Minibinder design against a Methanobrevibacter winged helix-turn-helix domain-containing protein

Target sequence: MANKIQKKAKKCIKKIRLNKLINRHQQKADVLKKLFFIRFLYNGKTVDEAVELMEIALSTGHRWLDEWNEGGYENLYPKIQKWWA

Starting binder sequence: SIEEDIKEILELMGSEEFEELDAMDQFILIYIVADLAFKIKDIKGMKKVENFIAKNAKKIYTKGSGELGENIKEDLELIREFLKKEIEKLES

Predicted complex (target, then binder):
């Protein structure tokens, strides 16, 4: 019992560490996913086909396409509003 | 720190938790650690990432369905070739 609990605790800690690392680099992770999606469209996939391949919602795919059409690569980054700069 | 993130990602890439990730998340982590190692000119880190791709790429991209897997395969090869060139530059 104690050995099983220790193994599960170590696995949970590694999972938390992985999530923290991904979150620390979330902008890059998000842009990479969006770029993979856009590449499908340039390769002739429809939005419907591309969202299926990426396992994302259709509304998400349309939003990412709109972001790309509006400003390309730079517009895929999350925008940070600063009201006092 | 960037050095701590490189070390931690490389350690976790050898874990069961990494193997449980889908192909896209595995690729994302490899891209992140390659970019971090390149950014600070960490030759040892770049070599470890290059070697990891050489040994594990097929397991990763075959998890990707259809054309997603093909795109991951191509991009892993590009990362590997980029790292080889940068290592060569820094050691020359």
């Amino acid at each position: 019992m104690a050995n099983k609990i220790q193994k599960k605790a170590k696995k949970c800690i590694k999972k938390i560490r992985l999530n923290k690392l991904i979150n620390r680099h979330q902008q890059k992770a998000d842009v990479l996913k969006k770029l993979f999606f856009i590449r499908f469209l340039y390769n002739g996939k429809t939005v419907d086909e591309a969202v299926e391949l990426m396992e994302i919602a259709l509304s998400t795919g349309h939003r990412w396409l709109d972001e790309w059409n509006e400003g390309g690569y730079e517009n895929l980054y999350p925008k940070i509003q600063k009201w006092w700069a | 720190s960037i050095e701590e993130d490189i070390k931690e990602i490389l350690e976790l890439m050898g874990s069961e938790e990494f193997e449980e990730l889908d192909a896209m998340d595995q690729f994302i982590l490899i891209y992140i650690v390659a970019d971090l190692a390149f950014k600070i000119k960490d030759i040892k880190g770049m070599k470890k990432v290059e070697n990891f791709i050489a040994k594990n790429a097929k397991k990763i991209y075959t998890k990707g369905s259809g054309e997603l897997g093909e795109n991951i395969k191509e991009d892993l090869e590009l990362i590997r070739e980029f790292l080889k060139k940068e290592i060569e530059k820094l050691e020359s």

All structures and changes in binding described here come from computation, and none has been measured.

Candidate 1. E11P replaces a glutamate in the binder's helix 1 that forms a salt bridge with target R17. Once it is introduced, the binder is predicted to bind about as tightly as before. The proline makes no lasting target contact, so this bridge appears dispensable, perhaps because binder E8 also pairs with R17. The starting sequence remains the working design.

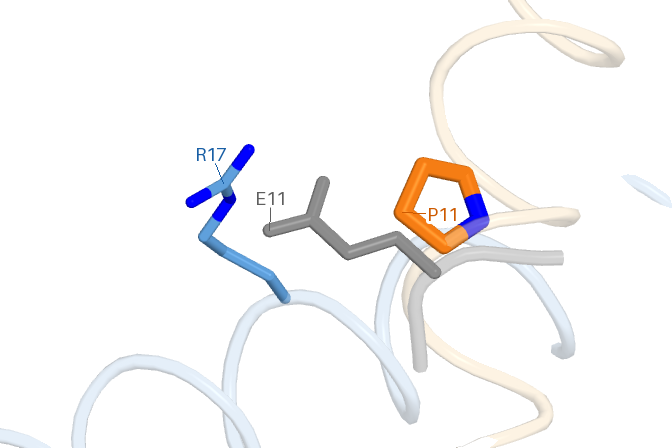
E11P beside target R17, with the old side chain in gray, the new one in orange and the target in blue. Here and below, any dashes link polar atoms that lie close in one sampled model; the text counts only contacts that most of the models share.

Candidate 2. In E8R/E16A/D25E, binder E8 pairs with target R17 and lies against L21, E16 has no stable target contact, and D25 pairs with target K33. This binder is expected to bind far more weakly than the working design and is dropped. It cannot be placed reliably on the target. An arginine facing R17 could turn attraction into repulsion, though the other replacements may contribute.

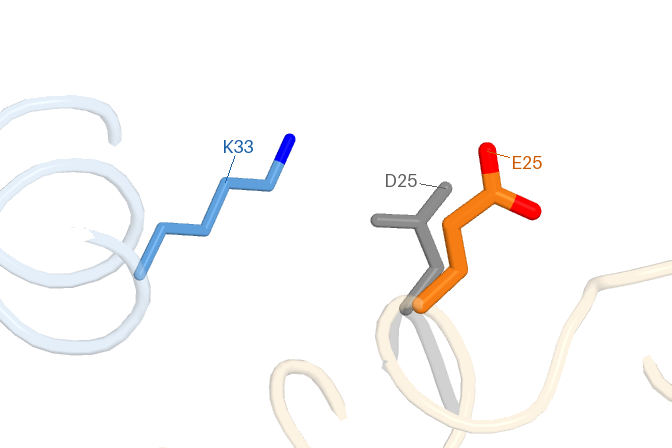
D25E near target K33, overlaid on the earlier pose.

Candidate 3. D35E lengthens an acidic side chain in binder helix 3 that forms a salt bridge with target K28. With this replacement, the modelled complex seems more tightly bound. The same bridge is present afterward, and the extra methylene may let the carboxylate meet the lysine with less strain. D35E enters the working design.

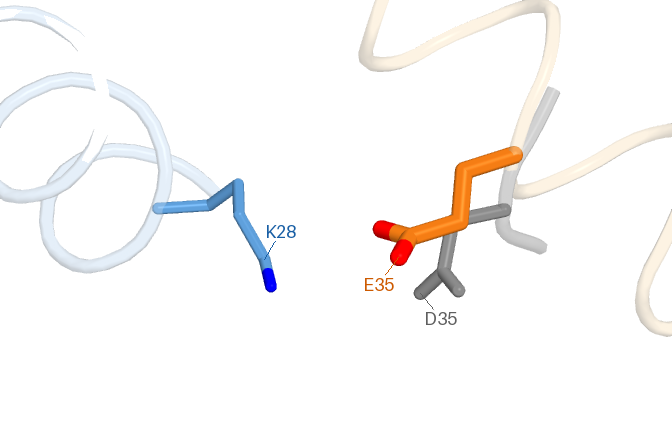
D35E with target K28.

Candidate 4. E67I/N71R changes binder helix 5, where E67 pairs with target K45 and N71 rests against target F36 and R39. Once both are introduced, predicted binding becomes much weaker, and the pair is discarded. No dependable bound structure emerges. Removing an acid near K45 and adding a positive charge near R39 could each be costly on this basic surface.

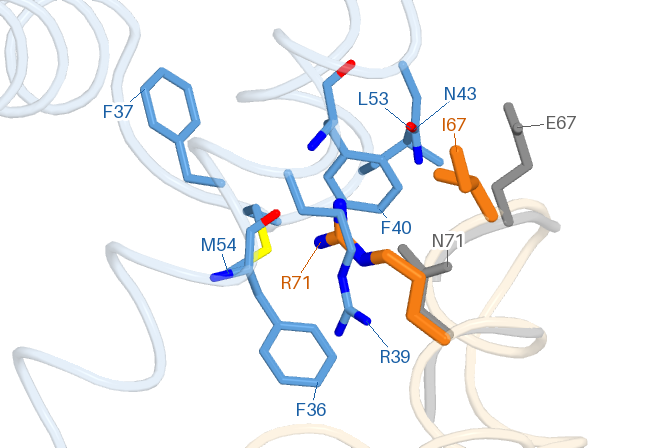
N71R and E67I on the earlier pose, near target F36, R39 and F40.

Candidate 5. I9Y/I28Y/E67I replaces binder I9, which touches target L21, I28, which sits against target A29, L32 and K33, and E67, the partner of target K45. The candidate is computed to bind far more weakly than the working design, which stays unchanged. Its position on the target is uncertain. The tyrosines may be too bulky for sites that fit isoleucine, but the removal of E67's charge clouds that reading.

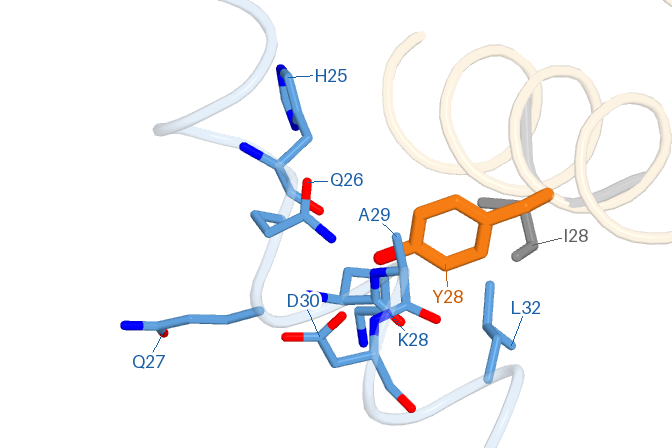
I28Y on the earlier pose, near target H25, K28, A29 and L32.

Candidate 6. D25E/I28V/E35R falls entirely in binder helix 3, where D25 pairs with target K33, I28 contacts A29, L32 and K33, and E35 pairs with K28. With these replacements, the predicted complex seems far more loosely bound, and none is kept. The model finds no convincing arrangement. An arginine facing K28 is a plausible cause, although valine also offers less nonpolar surface and the longer acid may fit differently.

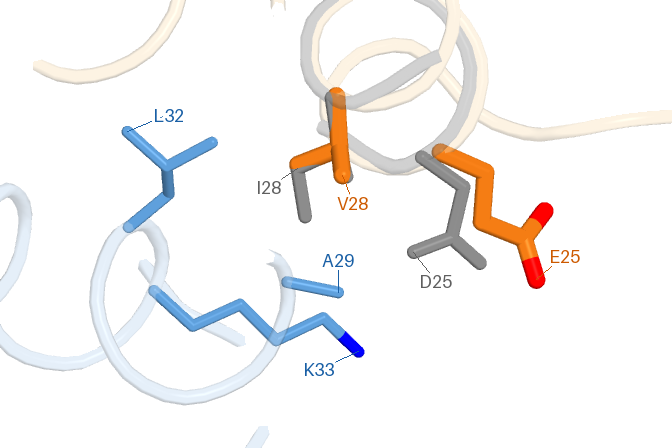
I28V and D25E on the earlier pose, with target A29, L32 and K33.

Candidate 7. I28A trims the binder isoleucine that lies against target A29, L32 and K33. Once it is introduced, the binder becomes a weaker one in the prediction. Alanine reaches only A29, and a new contact between binder I32 and target K28 evidently does not compensate. The site seems to need isoleucine's nonpolar bulk, and the working design retains it.

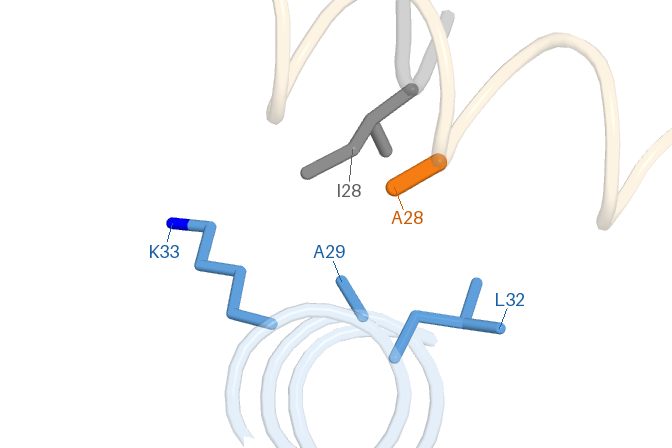
I28A with target A29, L32 and K33.

Candidate 8. F27Y/Y31D/L78G replaces binder F27, which contacts target F36, Y31, which contacts target L32, and L78 in helix 5, which has no settled target contact. This binder is predicted to bind far more strongly than the working design and takes its place. Y27 stays against F36, while D31 keeps the L32 contact, forms a salt bridge with target K28 and hydrogen-bonds to target W83. G78 grazes target W84, and binder D75 now lies against that tryptophan. Binder E20 also gains a bridge to target K15, and I32 meets K28. The small acid probably suits K28, and removing bulk may make room for the target's tryptophan-bearing loop, but no replacement can be credited individually.

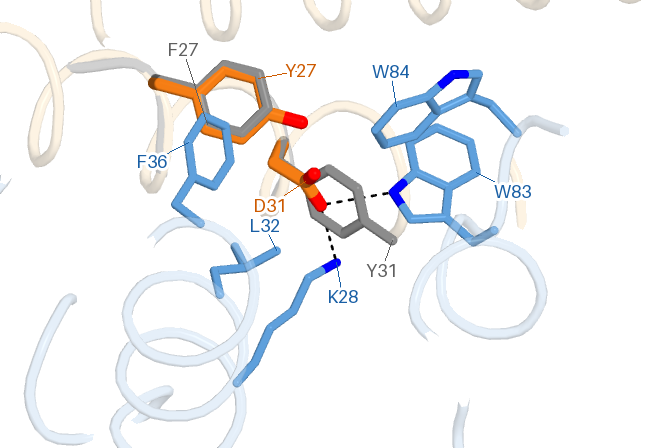
Y31D and F27Y with target K28, L32, F36, W83 and W84, the old binder overlaid on the new pose.

Candidate 9. In L12W/E35I, binder L12 in helix 1 contacts target K14, R17 and L18, while E35 pairs with target K28 and now also touches W83. With both replaced, the modelled complex seems much more loosely bound, so they are set aside. No trustworthy pose is obtained. Tryptophan may crowd the leucine's site, and isoleucine cannot pair with a lysine.

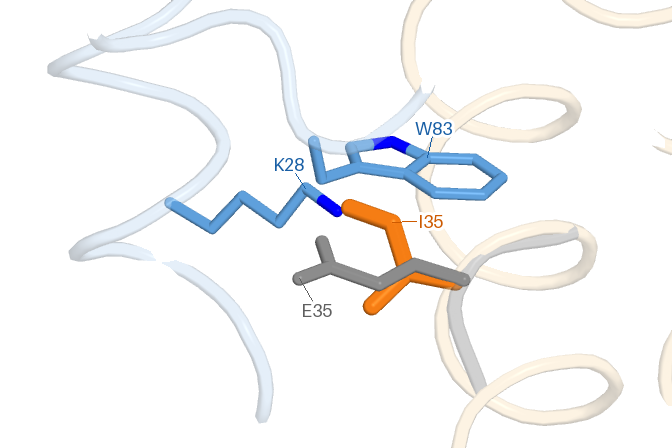
E35I on the earlier pose, with target K28 and W83.

Candidate 10. E35Y/S65F exchanges binder E35, which meets target K28 and W83, and S65, a loop residue that brushes target L53. Once the two aromatic residues are introduced, the expected binding becomes far weaker, and the working design stands. The binding mode is unresolved. Loss of the acid beside K28 again offers an explanation, though phenylalanine could also disturb the binder's loop.

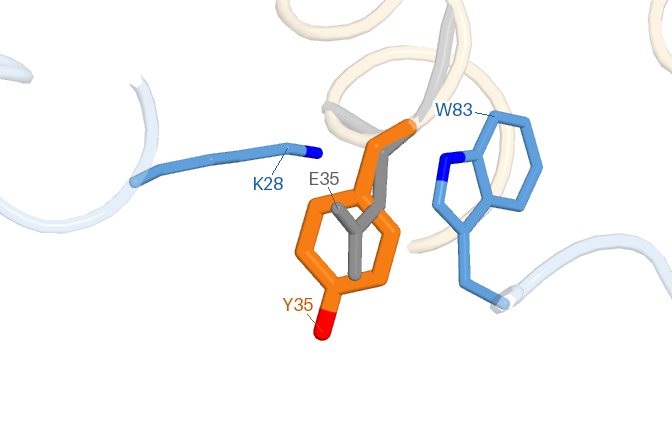
E35Y on the earlier pose, with target K28 and W83.

Candidate 11. M24T/I79V shrinks binder M24 in helix 3, which contacts target K33, F36 and M54, and I79 in helix 5, which contacts target W83 and W84. The candidate is computed to bind far more weakly than the working design and is not kept. The binder shifts, leaving T24 only skimming target K28 and Y77, and V79 touching just W84. Binder Y27 gains a hydrogen bond to W84, but L12 leaves target R17, E20 leaves K15 and L68 leaves F36. The shorter side chains probably fill their nonpolar sites too poorly to hold the pose.

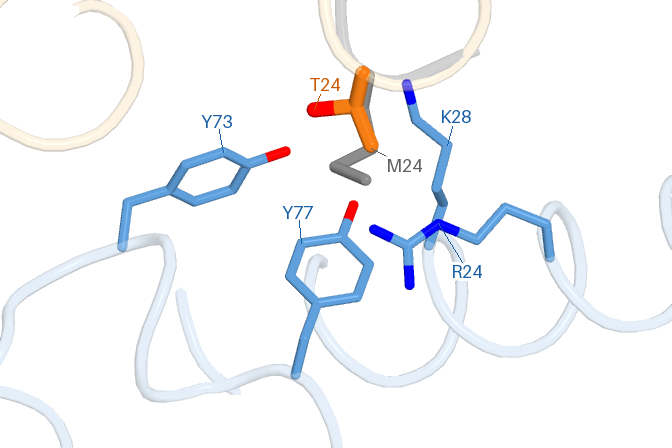
M24T with target R24, K28, Y73 and Y77, the old binder overlaid on the new pose.

Candidate 12. I28A now goes into the design carrying F27Y/Y31D/L78G, where binder I28 still contacts target A29, L32 and K33. With alanine here, the predicted complex seems far more loosely bound, and no reliable placement is found. The penalty exceeds that in candidate 7, possibly because Y31D has already removed neighboring bulk from target L32. I28 stays.

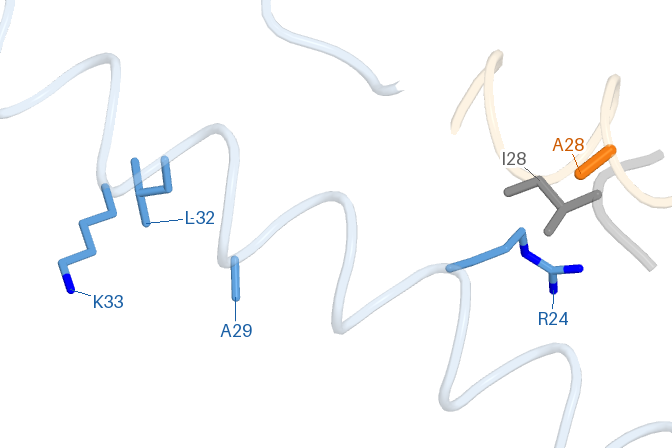
I28A with target R24, A29, L32 and K33.

Candidate 13. M24F puts an aromatic ring in place of the binder methionine touching target K33, F36 and M54. Once it is introduced, the binder is predicted to become weaker. F24 keeps those partners and adds L32, and binder E67 settles against target F40 and K45, but binder I28 loses K33 and E20 loses K15. The rigid ring may disturb nearby packing that flexible methionine accommodates. M24 is retained.

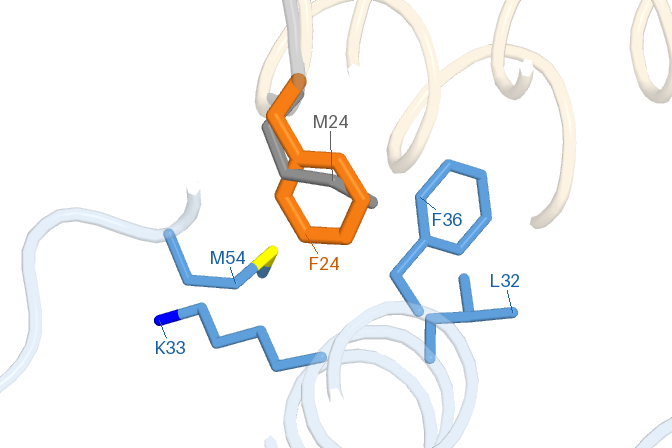
M24F with target L32, K33, F36 and M54.

Candidate 14. F82Y adds a hydroxyl to the ring in binder helix 5 that lies against target W83 and W84. This binder is expected to bind about as strongly as the working design. Tyrosine touches the same tryptophans, suggesting that the ring supplies the contact and the hydroxyl adds little. The working design keeps F82.

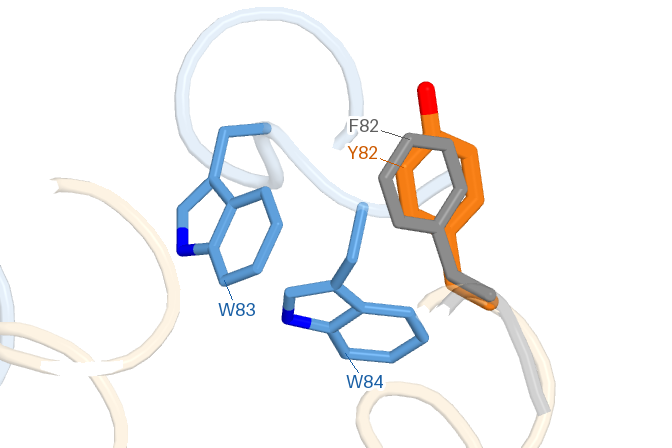
F82Y with target W83 and W84.

Candidate 15. F18Y/E67K replaces binder F18 in helix 2, which lightly touches target L18, and E67, which pairs with target K45. With this pair, the modelled complex seems much more loosely bound, and neither is carried forward. The pose is too uncertain to interpret. Lysine would be expected to repel K45, which fits the results with E67I, but position 67 never changes alone.

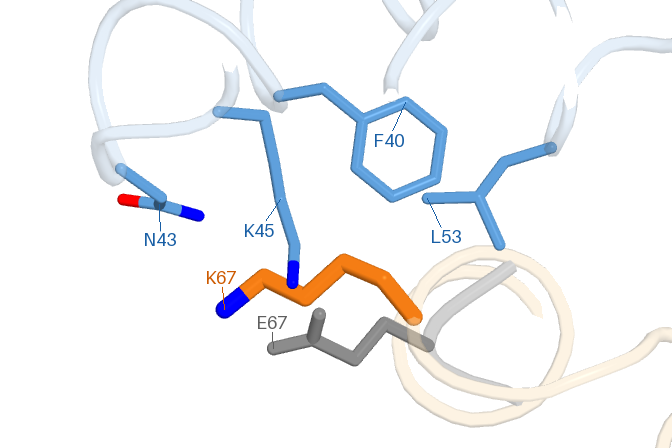
E67K on the earlier pose, with target F40, N43, K45 and L53.

Candidate 16. E35D/F38L shortens binder E35, which meets target K28 and W83, and replaces F38, another helix 3 contact of W83. Once both are introduced, computed binding becomes weaker, and the pair is dropped. D35 still bridges to K28 but no longer touches W83, while L38 keeps its W83 contact. Binder I79 and F82 lose target W84, and E20 loses K15. The smaller residues may support the tryptophan loop less well, and the result agrees with the preference for glutamate in candidate 3.

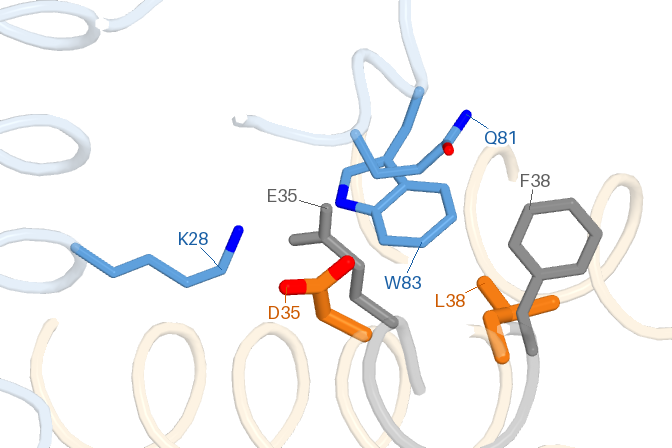
E35D and F38L with target K28, Q81 and W83.

Candidate 17. In D5E/K44E, binder D5 in helix 1 forms a salt bridge with target R24 and a hydrogen bond with H25, while K44 in helix 4 has no persistent target contact. This binder is predicted to bind more strongly and becomes the working design. E5 keeps both interactions and also lies against R24 and H25. Binder L12 and L29 gain contact with target L21, and E17 pairs with K11, although E20 loses K15. The longer acid may seat helix 1 better. E44 makes no stable contact but could help by making the binder more negative toward a basic target, and the two effects cannot be separated.

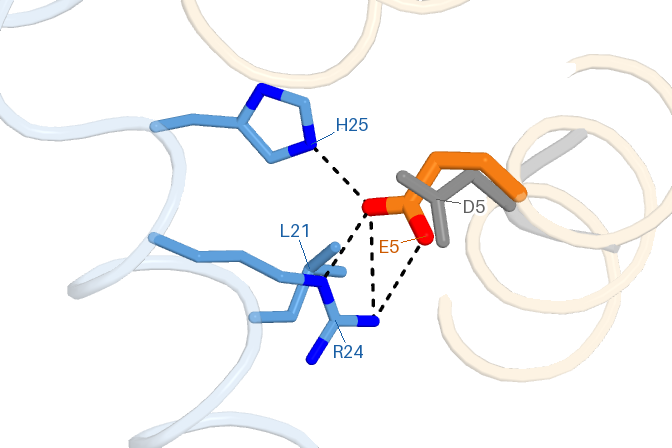
D5E with target L21, R24 and H25.

Candidate 18. A34I/D75F enlarges binder A34, which touches target W83, and D75, which pairs with target R39 and rests against W84. With these replacements, the predicted complex seems far more loosely bound, so the working design is unchanged. No credible bound arrangement results. Phenylalanine cannot form the R39 bridge, and either larger side chain could crowd the tryptophans.

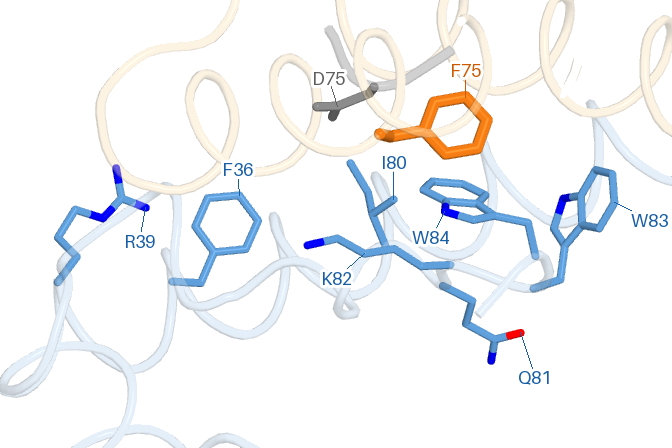
D75F on the earlier pose, near target F36, R39, W83 and W84.

The best design overall is candidate 17, carrying D5E/F27Y/Y31D/D35E/K44E/L78G. It has a confidently modelled interface and is predicted to bind far more strongly than the starting binder.

Final binder sequence: SIEEEIKEILELMGSEEFEELDAMDQYILIDIVAELAFKIKDIEGMKKVENFIAKNAKKIYTKGSGELGENIKEDLEGIREFLKKEIEKLES

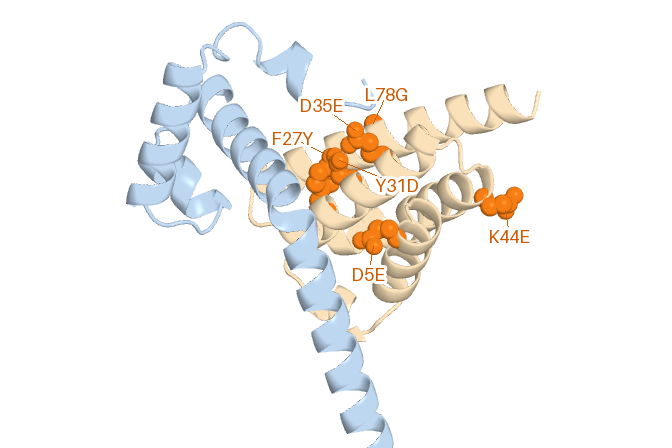
The final complex, with the target in pale blue, the binder in pale orange and the side chains that differ from the start as orange spheres.

The predictions favor a binder that surrounds the target's nonpolar patches with acidic side chains. Binder D31 and E35 face target K28, E5 meets R24 and H25, D25 faces K33, E67 faces K45, and E74 and D75 face R39. Length appears to matter as well as charge: glutamate is preferred to aspartate at 35, and possibly at 5. The bridge from binder E11 to target R17 appears optional.

In the nonpolar contacts, the predictions favor a close fit. Binder I28 against target A29, L32 and K33 is the best-supported requirement, and methionine is preferred to phenylalanine at binder position 24, beside target F36 and M54. Binder Y27, L68 and I72 also cover F36, while I9 and L12 cover L21. Target W83 and W84 are met by binder A34, F38, I79 and an aromatic ring at 82, either phenylalanine or tyrosine, with the small D31 and G78 alongside.

The predictions argue against shrinking binder I28, removing or reversing the acids at 8, 35, 67 and 75, and adding bulky residues at 9, 12, 28 or 34. Apart from the shrinking of I28, these cautions rest on combined replacements and are less certain for any single position.